The target was a DUF3240 domain-containing protein from Pseudomonadota.

Target sequence: MDKSTFDKCSFSLVCATDIEEKLLDTLLLNFGDEVFFSLPTFSHGTAGGLLNPLEQVLGRSRSVYVQILLTKAESESLQQLLHADFAGTGIRYWVSPISLEGELA

Starting nanobody, numbered sequentially: EVQLVESGGGVVQPGGSLRLSCAASGFTVSTSAMYWYRQAAGIERELIASILKKGTLVYVDSVKGRFTISRDNSENTMYLQMNSLRAEDTGLYYCATHGRRGGGSDTVWGQGTLVTVSS

The two are predicted to dock like this:
Amino acid sequence: MDKSTFDKCSFSLVCATDIEEKLLDTLLLNFGDEVFFSLPTFSHGTAGGLLNPLEQVLGRSRSVYVQILLTKAESESLQQLLHADFAGTGIRYWVSPISLEGELA
Amino acid sequence: EVQLVESGGGVVQPGGSLRLSCAASGFTVSTSAMYWYRQAAGIERELIASILKKGTLVYVDSVKGRFTISRDNSENTMYLQMNSLRAEDTGLYYCATHGRRGGGSDTVWGQGTLVTVSS
């Protein structure tokens, strides 16, 4: 009986620039056979304590957006790893189902 | 073909211990992410422990400190050592891994092994 199902999802994270290297190293170590990307960006509407004085005037902070495609099991493992190793860092994350992925060789 | 077979379940008293095995074929356990799930009656299957490709161990809070995941490359087998068992640990335990990468990754499951914790 065929028991396979498509179960990939998109795992998105936004983190402060000062923890970017630690976060990306963690993703590479544990999920390094998945291609993922990071983009420098700005976050608007922040939790307290994330803004330096200039950022408080501008109402935004420098951030990094990271996206990686994972299976459901990988996503659940990453969620637990983030809560264990990145508590208090202000990372925000969300997980979205995807219907398809592919690669053009 | 990737296949997983769980064993080691049984009936045990609260506070007791069990060791579950997940025998793998069609891939090498030492270089693959592998997972333990459990399913209590009427509840969705939940992830409880993971061993990631590089050996990082991840546990949910409810089992942290009581359960230990490991693998034995010579037997191509993953284990779950369950200590200090409680009634709420009763359920069907599954191991899981990924079958294929690229354009169609999927999860491969075993058939499960039943653990009953009762006095």
């Amino acid at each position: 009986m065929d028991k396979s199902t498509f179960d990939k999802c998109s795992f998105s994270l936004v983190c402060a620039t000062d923890i970017e290297e630690k976060l990306l190293d963690t993703l590479l170590l544990n999920f390094g056979d998945e291609v993922f990307f990071s983009l420098p960006t700005f976050s608007h509407g922040t939790a307290g304590g994330l803004l330096n004085p200039l950022e408080q005037v501008l109402g935004r902070s420098r951030s990094v957006y990271v996206q990686i495609l994972l299976t459901k099991a990988e996503s659940e493992s990453l969620q637990q790893l983030l809560h264990a190793d990145f508590a208090g860092t202000g990372i925000r994350y969300w997980v979205s189902p995807i219907s398809l992925e592919g690669e053009l060789a | 073909e990737v296949q997983l077979v769980e064993s080691g379940g049984g009936v045990v008293q609260p506070g007791g211990s069990l060791r579950l095995s997940c025998a793998a074929s069609g891939f090498t356990v030492s270089t693959s992410a592998m997972y333990w799930y459990r399913q209590a009656a009427g509840i969705e299957r939940e992830l409880i422990a993971s061993i990631l490709k590089k050996g990082t161990l991840v546990y949910v809070d409810s089992v942290k400190g009581r359960f230990t995941i490991s693998r034995d490359n010579s037997e191509n087998t993953m284990y779950l050592q369950m200590n200090s068992l409680r009634a709420e640990d009763t359920g069907l335990y599954y191991c899981a891994t990924h079958g294929r990468r690229g354009g169609g990754s999927d999860t491969v499951w075993g058939q499960g092994t039943l653990v009953t914790v009762s006095s």

All structures and changes in binding described here were predicted, not measured.

## Design 1: position 54

p.Lys54Ala, in CDR2: probably a better binder than the start, and the new incumbent. Both side chains rested against target Leu29. A methyl group apparently sufficed beside this hydrophobic residue, with no need for lysine's length or charge.

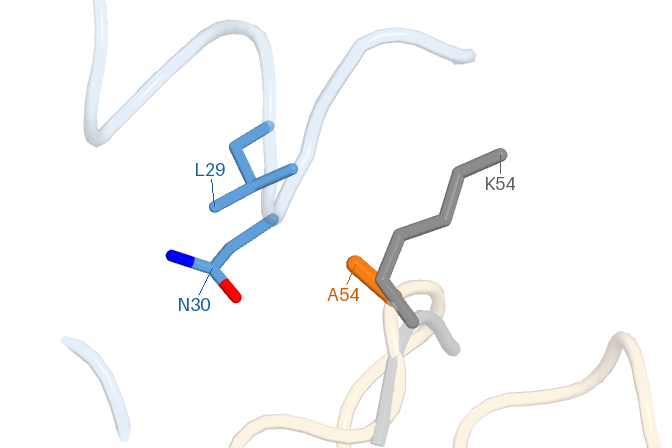
p.Lys54Ala, with the old side chain in gray, the new one in orange and target Leu29 and Asn30 in blue. The close-ups each come from a single predicted structure, whose polar contacts are dashed; a bond that most other predictions lack is treated as absent in the text.

## Design 2: position 54

In terms of predicted binding, p.Ala54Thr made the nanobody inferior to the incumbent. Alanine had touched target Leu29, but the threonine variant could not be placed reliably. A branched, polar side chain may have suited that spot poorly, though no contacts were available to confirm it.

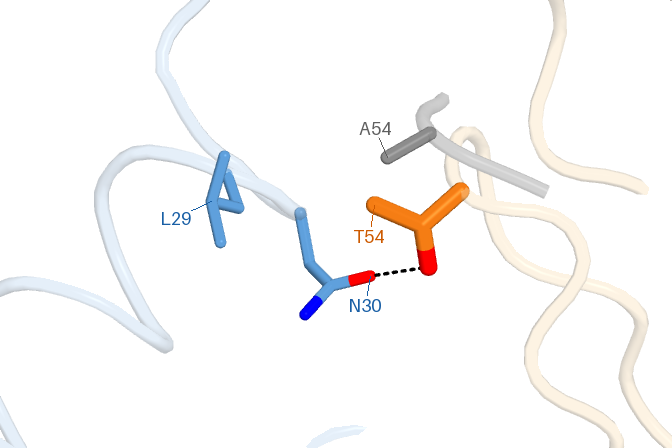
p.Ala54Thr beside target Leu29 and Asn30.

## Design 3: position 98

Adding p.His98Phe in CDR3 was expected to make binding far weaker. Histidine had lain against target Thr71, whereas phenylalanine gave no dependable model of the complex. Its ring is larger and lacks hydrogen-bonding groups, either of which could have mattered beside a polar residue.

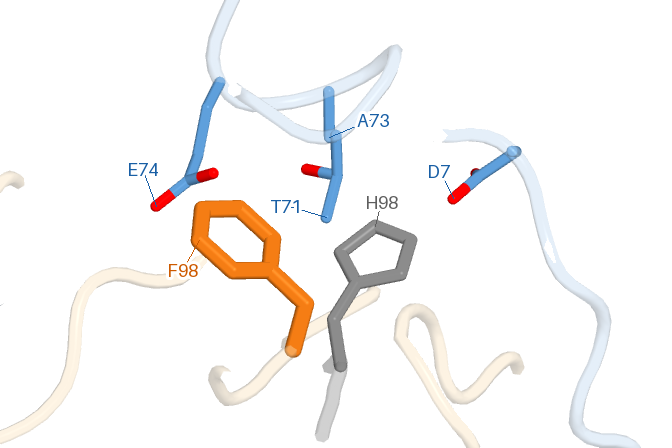
p.His98Phe with target Asp7, Thr71, Ala73 and Glu74.

## Design 4: position 104

In the p.Gly104Phe variant, predicted recognition of the target was about the same, and the mutation was not kept. This CDR3 glycine had made no consistent contact, while phenylalanine reached Glu101 and Gly102 in a target loop. The added contact brought no evident benefit.

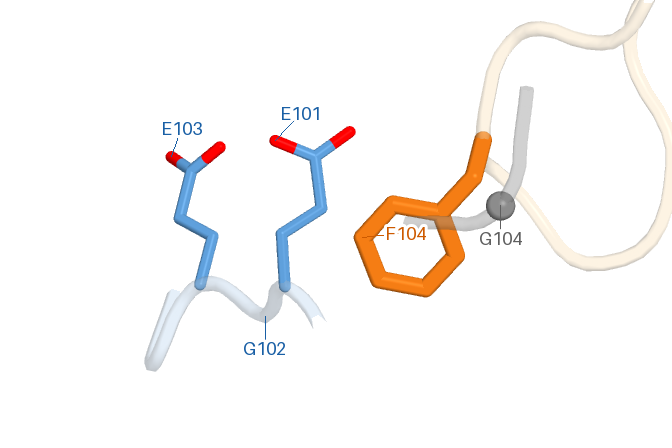
p.Gly104Phe near target Glu101, Gly102 and Glu103, with the old binder superimposed on the new pose.

## Design 5: position 98

Where p.His98Asn was made, computed affinity climbed, and this design became the incumbent. Histidine had only leaned on target Thr71. Asparagine hydrogen-bonded to both Thr71 and Glu74 of the target and sat against the latter, while binder Asp106 gained contact with target Thr5. A compact amide, able to donate and accept hydrogen bonds, seemed to suit this polar patch better than either ring.

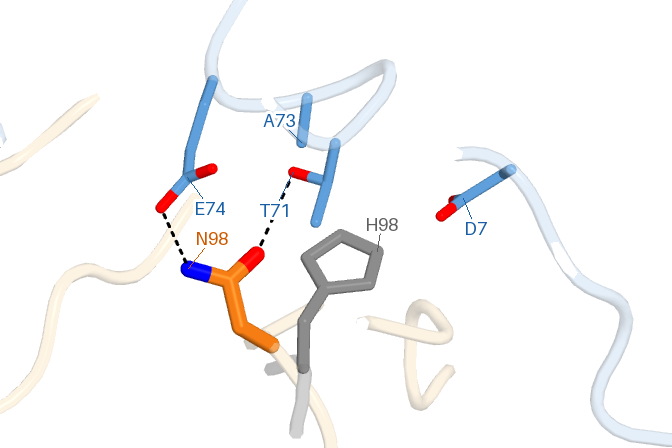
p.His98Asn with target Asp7, Thr71, Ala73 and Glu74.

## Design 6: position 105

p.Ser105Gly, in CDR3: probably a neutral change, so serine stayed. Serine had rested on target Lys8, whereas glycine only grazed the target loop from Thr5 to Lys8. The serine side chain apparently contributed little in this background.

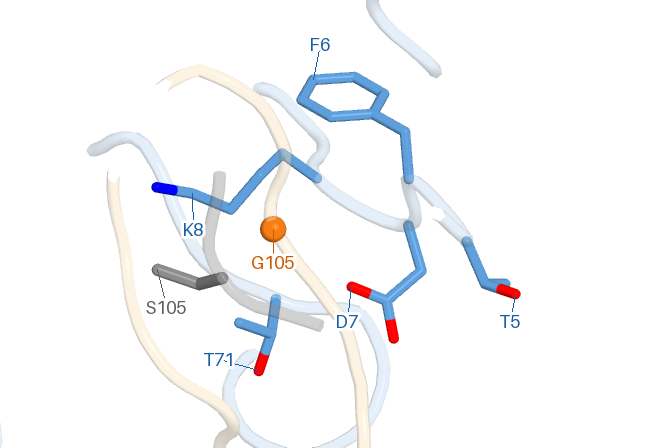
p.Ser105Gly alongside target Thr5, Phe6, Asp7, Lys8 and Thr71.

## Design 7: position 56

For binding the target, p.Thr56Tyr in CDR2 was predicted to leave the nanobody inferior to the incumbent. Threonine's hydrogen bond to target Asn30 gave way to tyrosine contacts with target Leu81 and Asp85, and binder Val60 lost touch with target Gln80. The ring's longer reach presumably did not repay those losses.

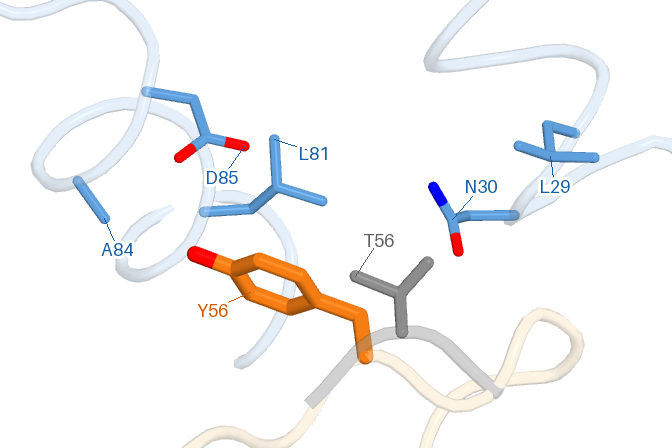
p.Thr56Tyr with target Leu29, Asn30, Leu81, Ala84 and Asp85.

## Design 8: position 35

Introducing p.Tyr35Arg in CDR1 was expected to weaken binding greatly. Tyrosine had covered Ala73 on a target helix, and no trustworthy arrangement emerged with arginine. A flexible, charged side chain was probably a poor substitute for an aromatic face over that small nonpolar residue.

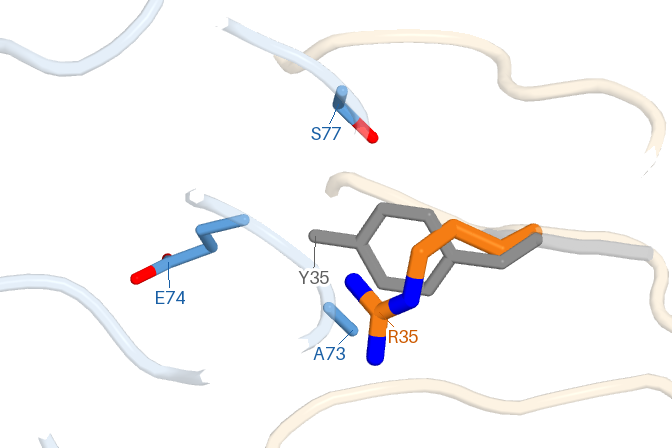
p.Tyr35Arg near target Ala73, Glu74 and Ser77.

## Design 9: position 98

In the p.Asn98Leu variant, modelled recognition of the target was poorer. Leucine still touched target Thr71 and Glu74 but could not reproduce asparagine's hydrogen bonds to them. Binder Ser50 also lost its hydrogen bond to target Ser77, and binder Asp106 its contact with target Thr5. Since leucine and asparagine have similar shapes, the comparison pointed to polarity as an important feature here.

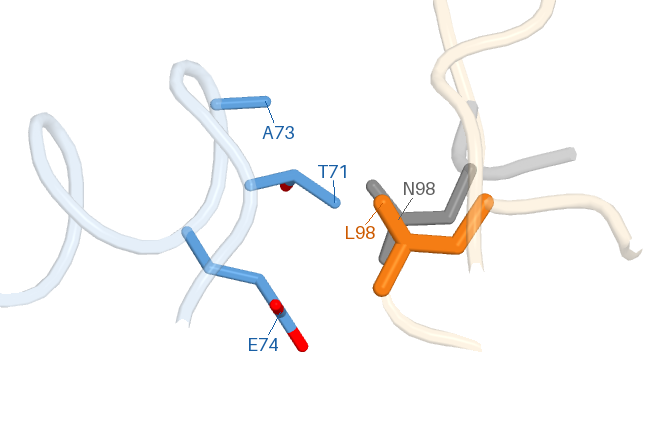
p.Asn98Leu with target Thr71, Ala73 and Glu74.

## Design 10: position 58

With p.Val58Met in CDR2, predicted affinity fell. Methionine met the same target helix residues as valine, Gln80 and Leu81. However, binder Thr56 lost its hydrogen bond to target Asn30, and binder Val60 parted from target Gln80. The longer side chain may have displaced its neighbours while finding no new partner.

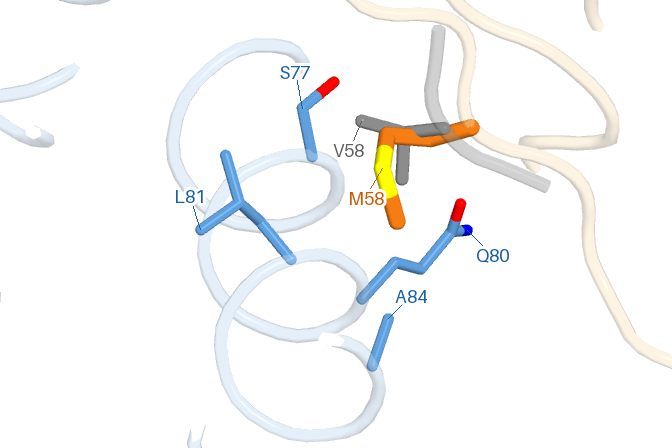
p.Val58Met beside target Ser77, Gln80, Leu81 and Ala84.

## Design 11: position 52

p.Leu52Tyr, in CDR2: predicted to be a far worse binder. Leucine had nestled against target Asn30, and the tyrosine variant's placement was too uncertain to interpret. Lack of room for the rigid ring was one possible cause.

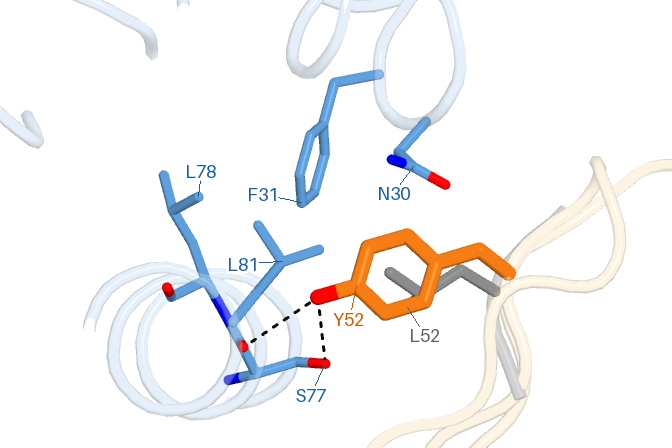
p.Leu52Tyr with target Asn30, Phe31, Ser77, Leu78 and Leu81.

## Design 12: position 58

In terms of computed binding, p.Val58Ile put the nanobody behind the incumbent. Isoleucine kept valine's contacts with target Gln80 and Leu81 and added Ser77. Yet binder Thr56, Val60 and Asp106 lost their respective interactions with target Asn30, Gln80 and Thr5. Together with the methionine result, this suggested that even one extra carbon here disturbed the surrounding fit.

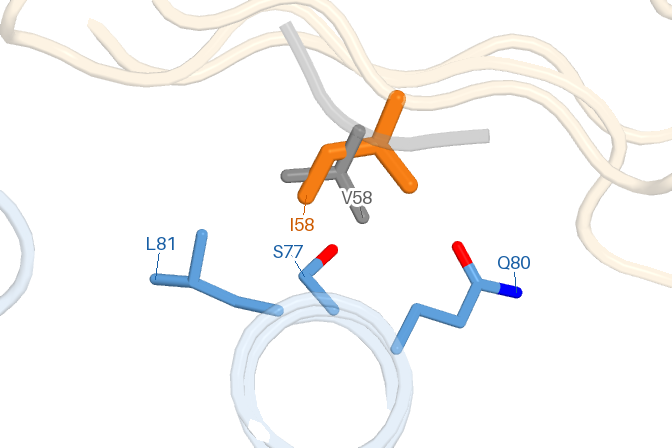
p.Val58Ile beside target Ser77, Gln80 and Leu81.

## Design 13: positions 104 and 106

Adding p.Gly104Leu + p.Asp106Thr in CDR3 was expected to make binding much tighter, and both were carried into the new incumbent. Glycine had only brushed target Phe6, whereas leucine lay along target Glu101, Gly102 and Glu103. Aspartate had touched target Thr5 and hydrogen-bonded to the backbone of target Phe6, but its negative charge sat close to that of target Asp7. Threonine kept the Thr5 contact and hydrogen-bonded to target Ser4. In addition, binder Ser105 gained a hydrogen bond to target Glu34, and binder Val108 reached target Ser4.

Relief of charge repulsion and added packing may together have seated the loop better. Neither mutation was tried alone, so the credit could not be divided.

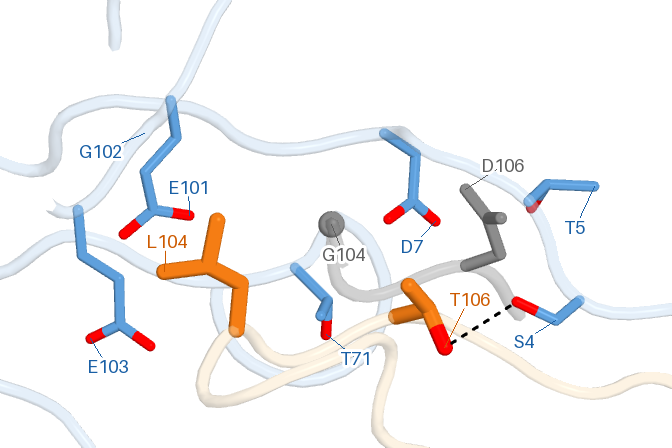
p.Gly104Leu + p.Asp106Thr with target Ser4, Thr5, Asp7, Thr71, Glu101, Gly102 and Glu103.

## Design 14: position 105

The p.Ser105Met variant showed poorer predicted recognition of the target. In the incumbent, serine now hydrogen-bonded to target Lys8 and Glu34. Methionine merely lay against target Asp33 and Glu34, and binder Leu104 lost contact with target Glu103. Although dispensable earlier, a small hydroxyl group seemed to suit these charged surroundings better than a long nonpolar chain.

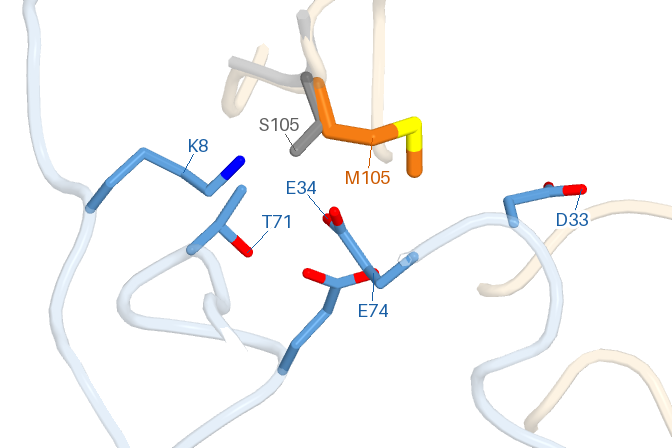
p.Ser105Met with target Lys8, Asp33, Glu34, Thr71 and Glu74.

## Design 15: position 107

Where p.Thr107Val was made in CDR3, modelled affinity dropped sharply. Threonine had formed a backbone-to-backbone hydrogen bond with target Thr5 and also hydrogen-bonded to target Asp7. Valine made neither bond and touched target Thr71 instead. Binder Leu104 lost target Glu103, while binder Thr106 and Val108 lost their interactions with target Ser4. Because valine only replaces a hydroxyl with a methyl, that hydroxyl probably helped anchor this whole stretch.

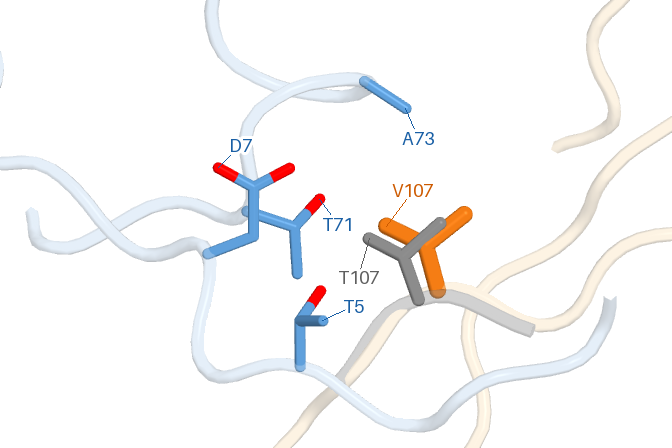
p.Thr107Val near target Thr5, Asp7, Thr71 and Ala73.

## Design 16: position 107

p.Thr107Pro: expected to be a far worse binder. No reliable complex was obtained, so the explanation rested on chemistry. Proline has neither a backbone NH nor a hydroxyl, and it restricts the loop's shape, making threonine's hydrogen bonds to target Thr5 and Asp7 unlikely to survive.

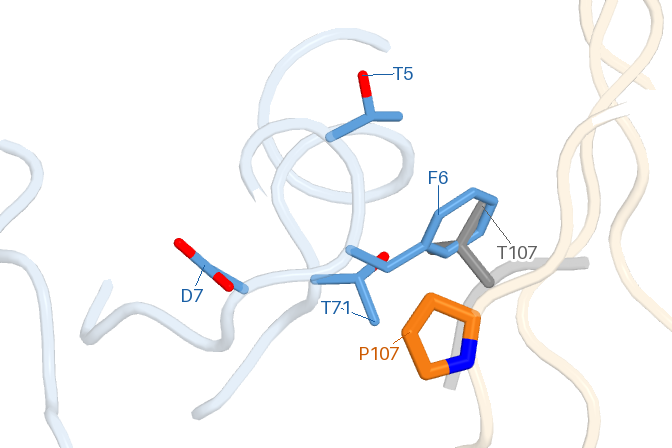
p.Thr107Pro near target Thr5, Phe6, Asp7 and Thr71.

## Overall result

Design 13 was the best, carrying p.Lys54Ala + p.His98Asn + p.Gly104Leu + p.Asp106Thr. It was predicted to bind far better than the start, with moderate confidence in the modelled interface.

Final sequence: EVQLVESGGGVVQPGGSLRLSCAASGFTVSTSAMYWYRQAAGIERELIASILKAGTLVYVDSVKGRFTISRDNSENTMYLQMNSLRAEDTGLYYCATNGRRGGLSTTVWGQGTLVTVSS

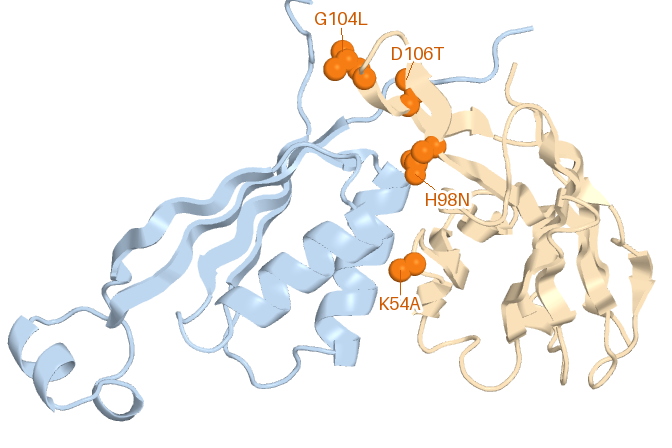
The whole final complex, with the target in pale blue, the binder in pale orange and the side chains that differ from the start as orange spheres.

In CDR3, the predictions favored compact, uncharged hydrogen-bonding residues: Asn98 for target Thr71, Ser105 for target Lys8 and Glu34, Thr106 for target Ser4, and especially Thr107 for target Thr5 and Asp7. Binder Leu104, against target Glu101 to Glu103, was supported only in combination with Thr106.

Against the target's helices, they favored a close fit from the binder: aromatic Tyr35, aliphatic Leu52, small Ala54, hydrogen-bonding Thr56 and Val58 rather than anything larger. Binder Tyr37, Leu47, Ser50 and Val60 also met target Glu76, Ser77 or Gln80, and binder Lys53 formed a salt bridge with target Asp33, but these positions were never varied.

The predictions argued against added bulk at binder positions 52, 54, 56, 58 and 105, arginine at 35, and nonpolar replacements at 98 or 107.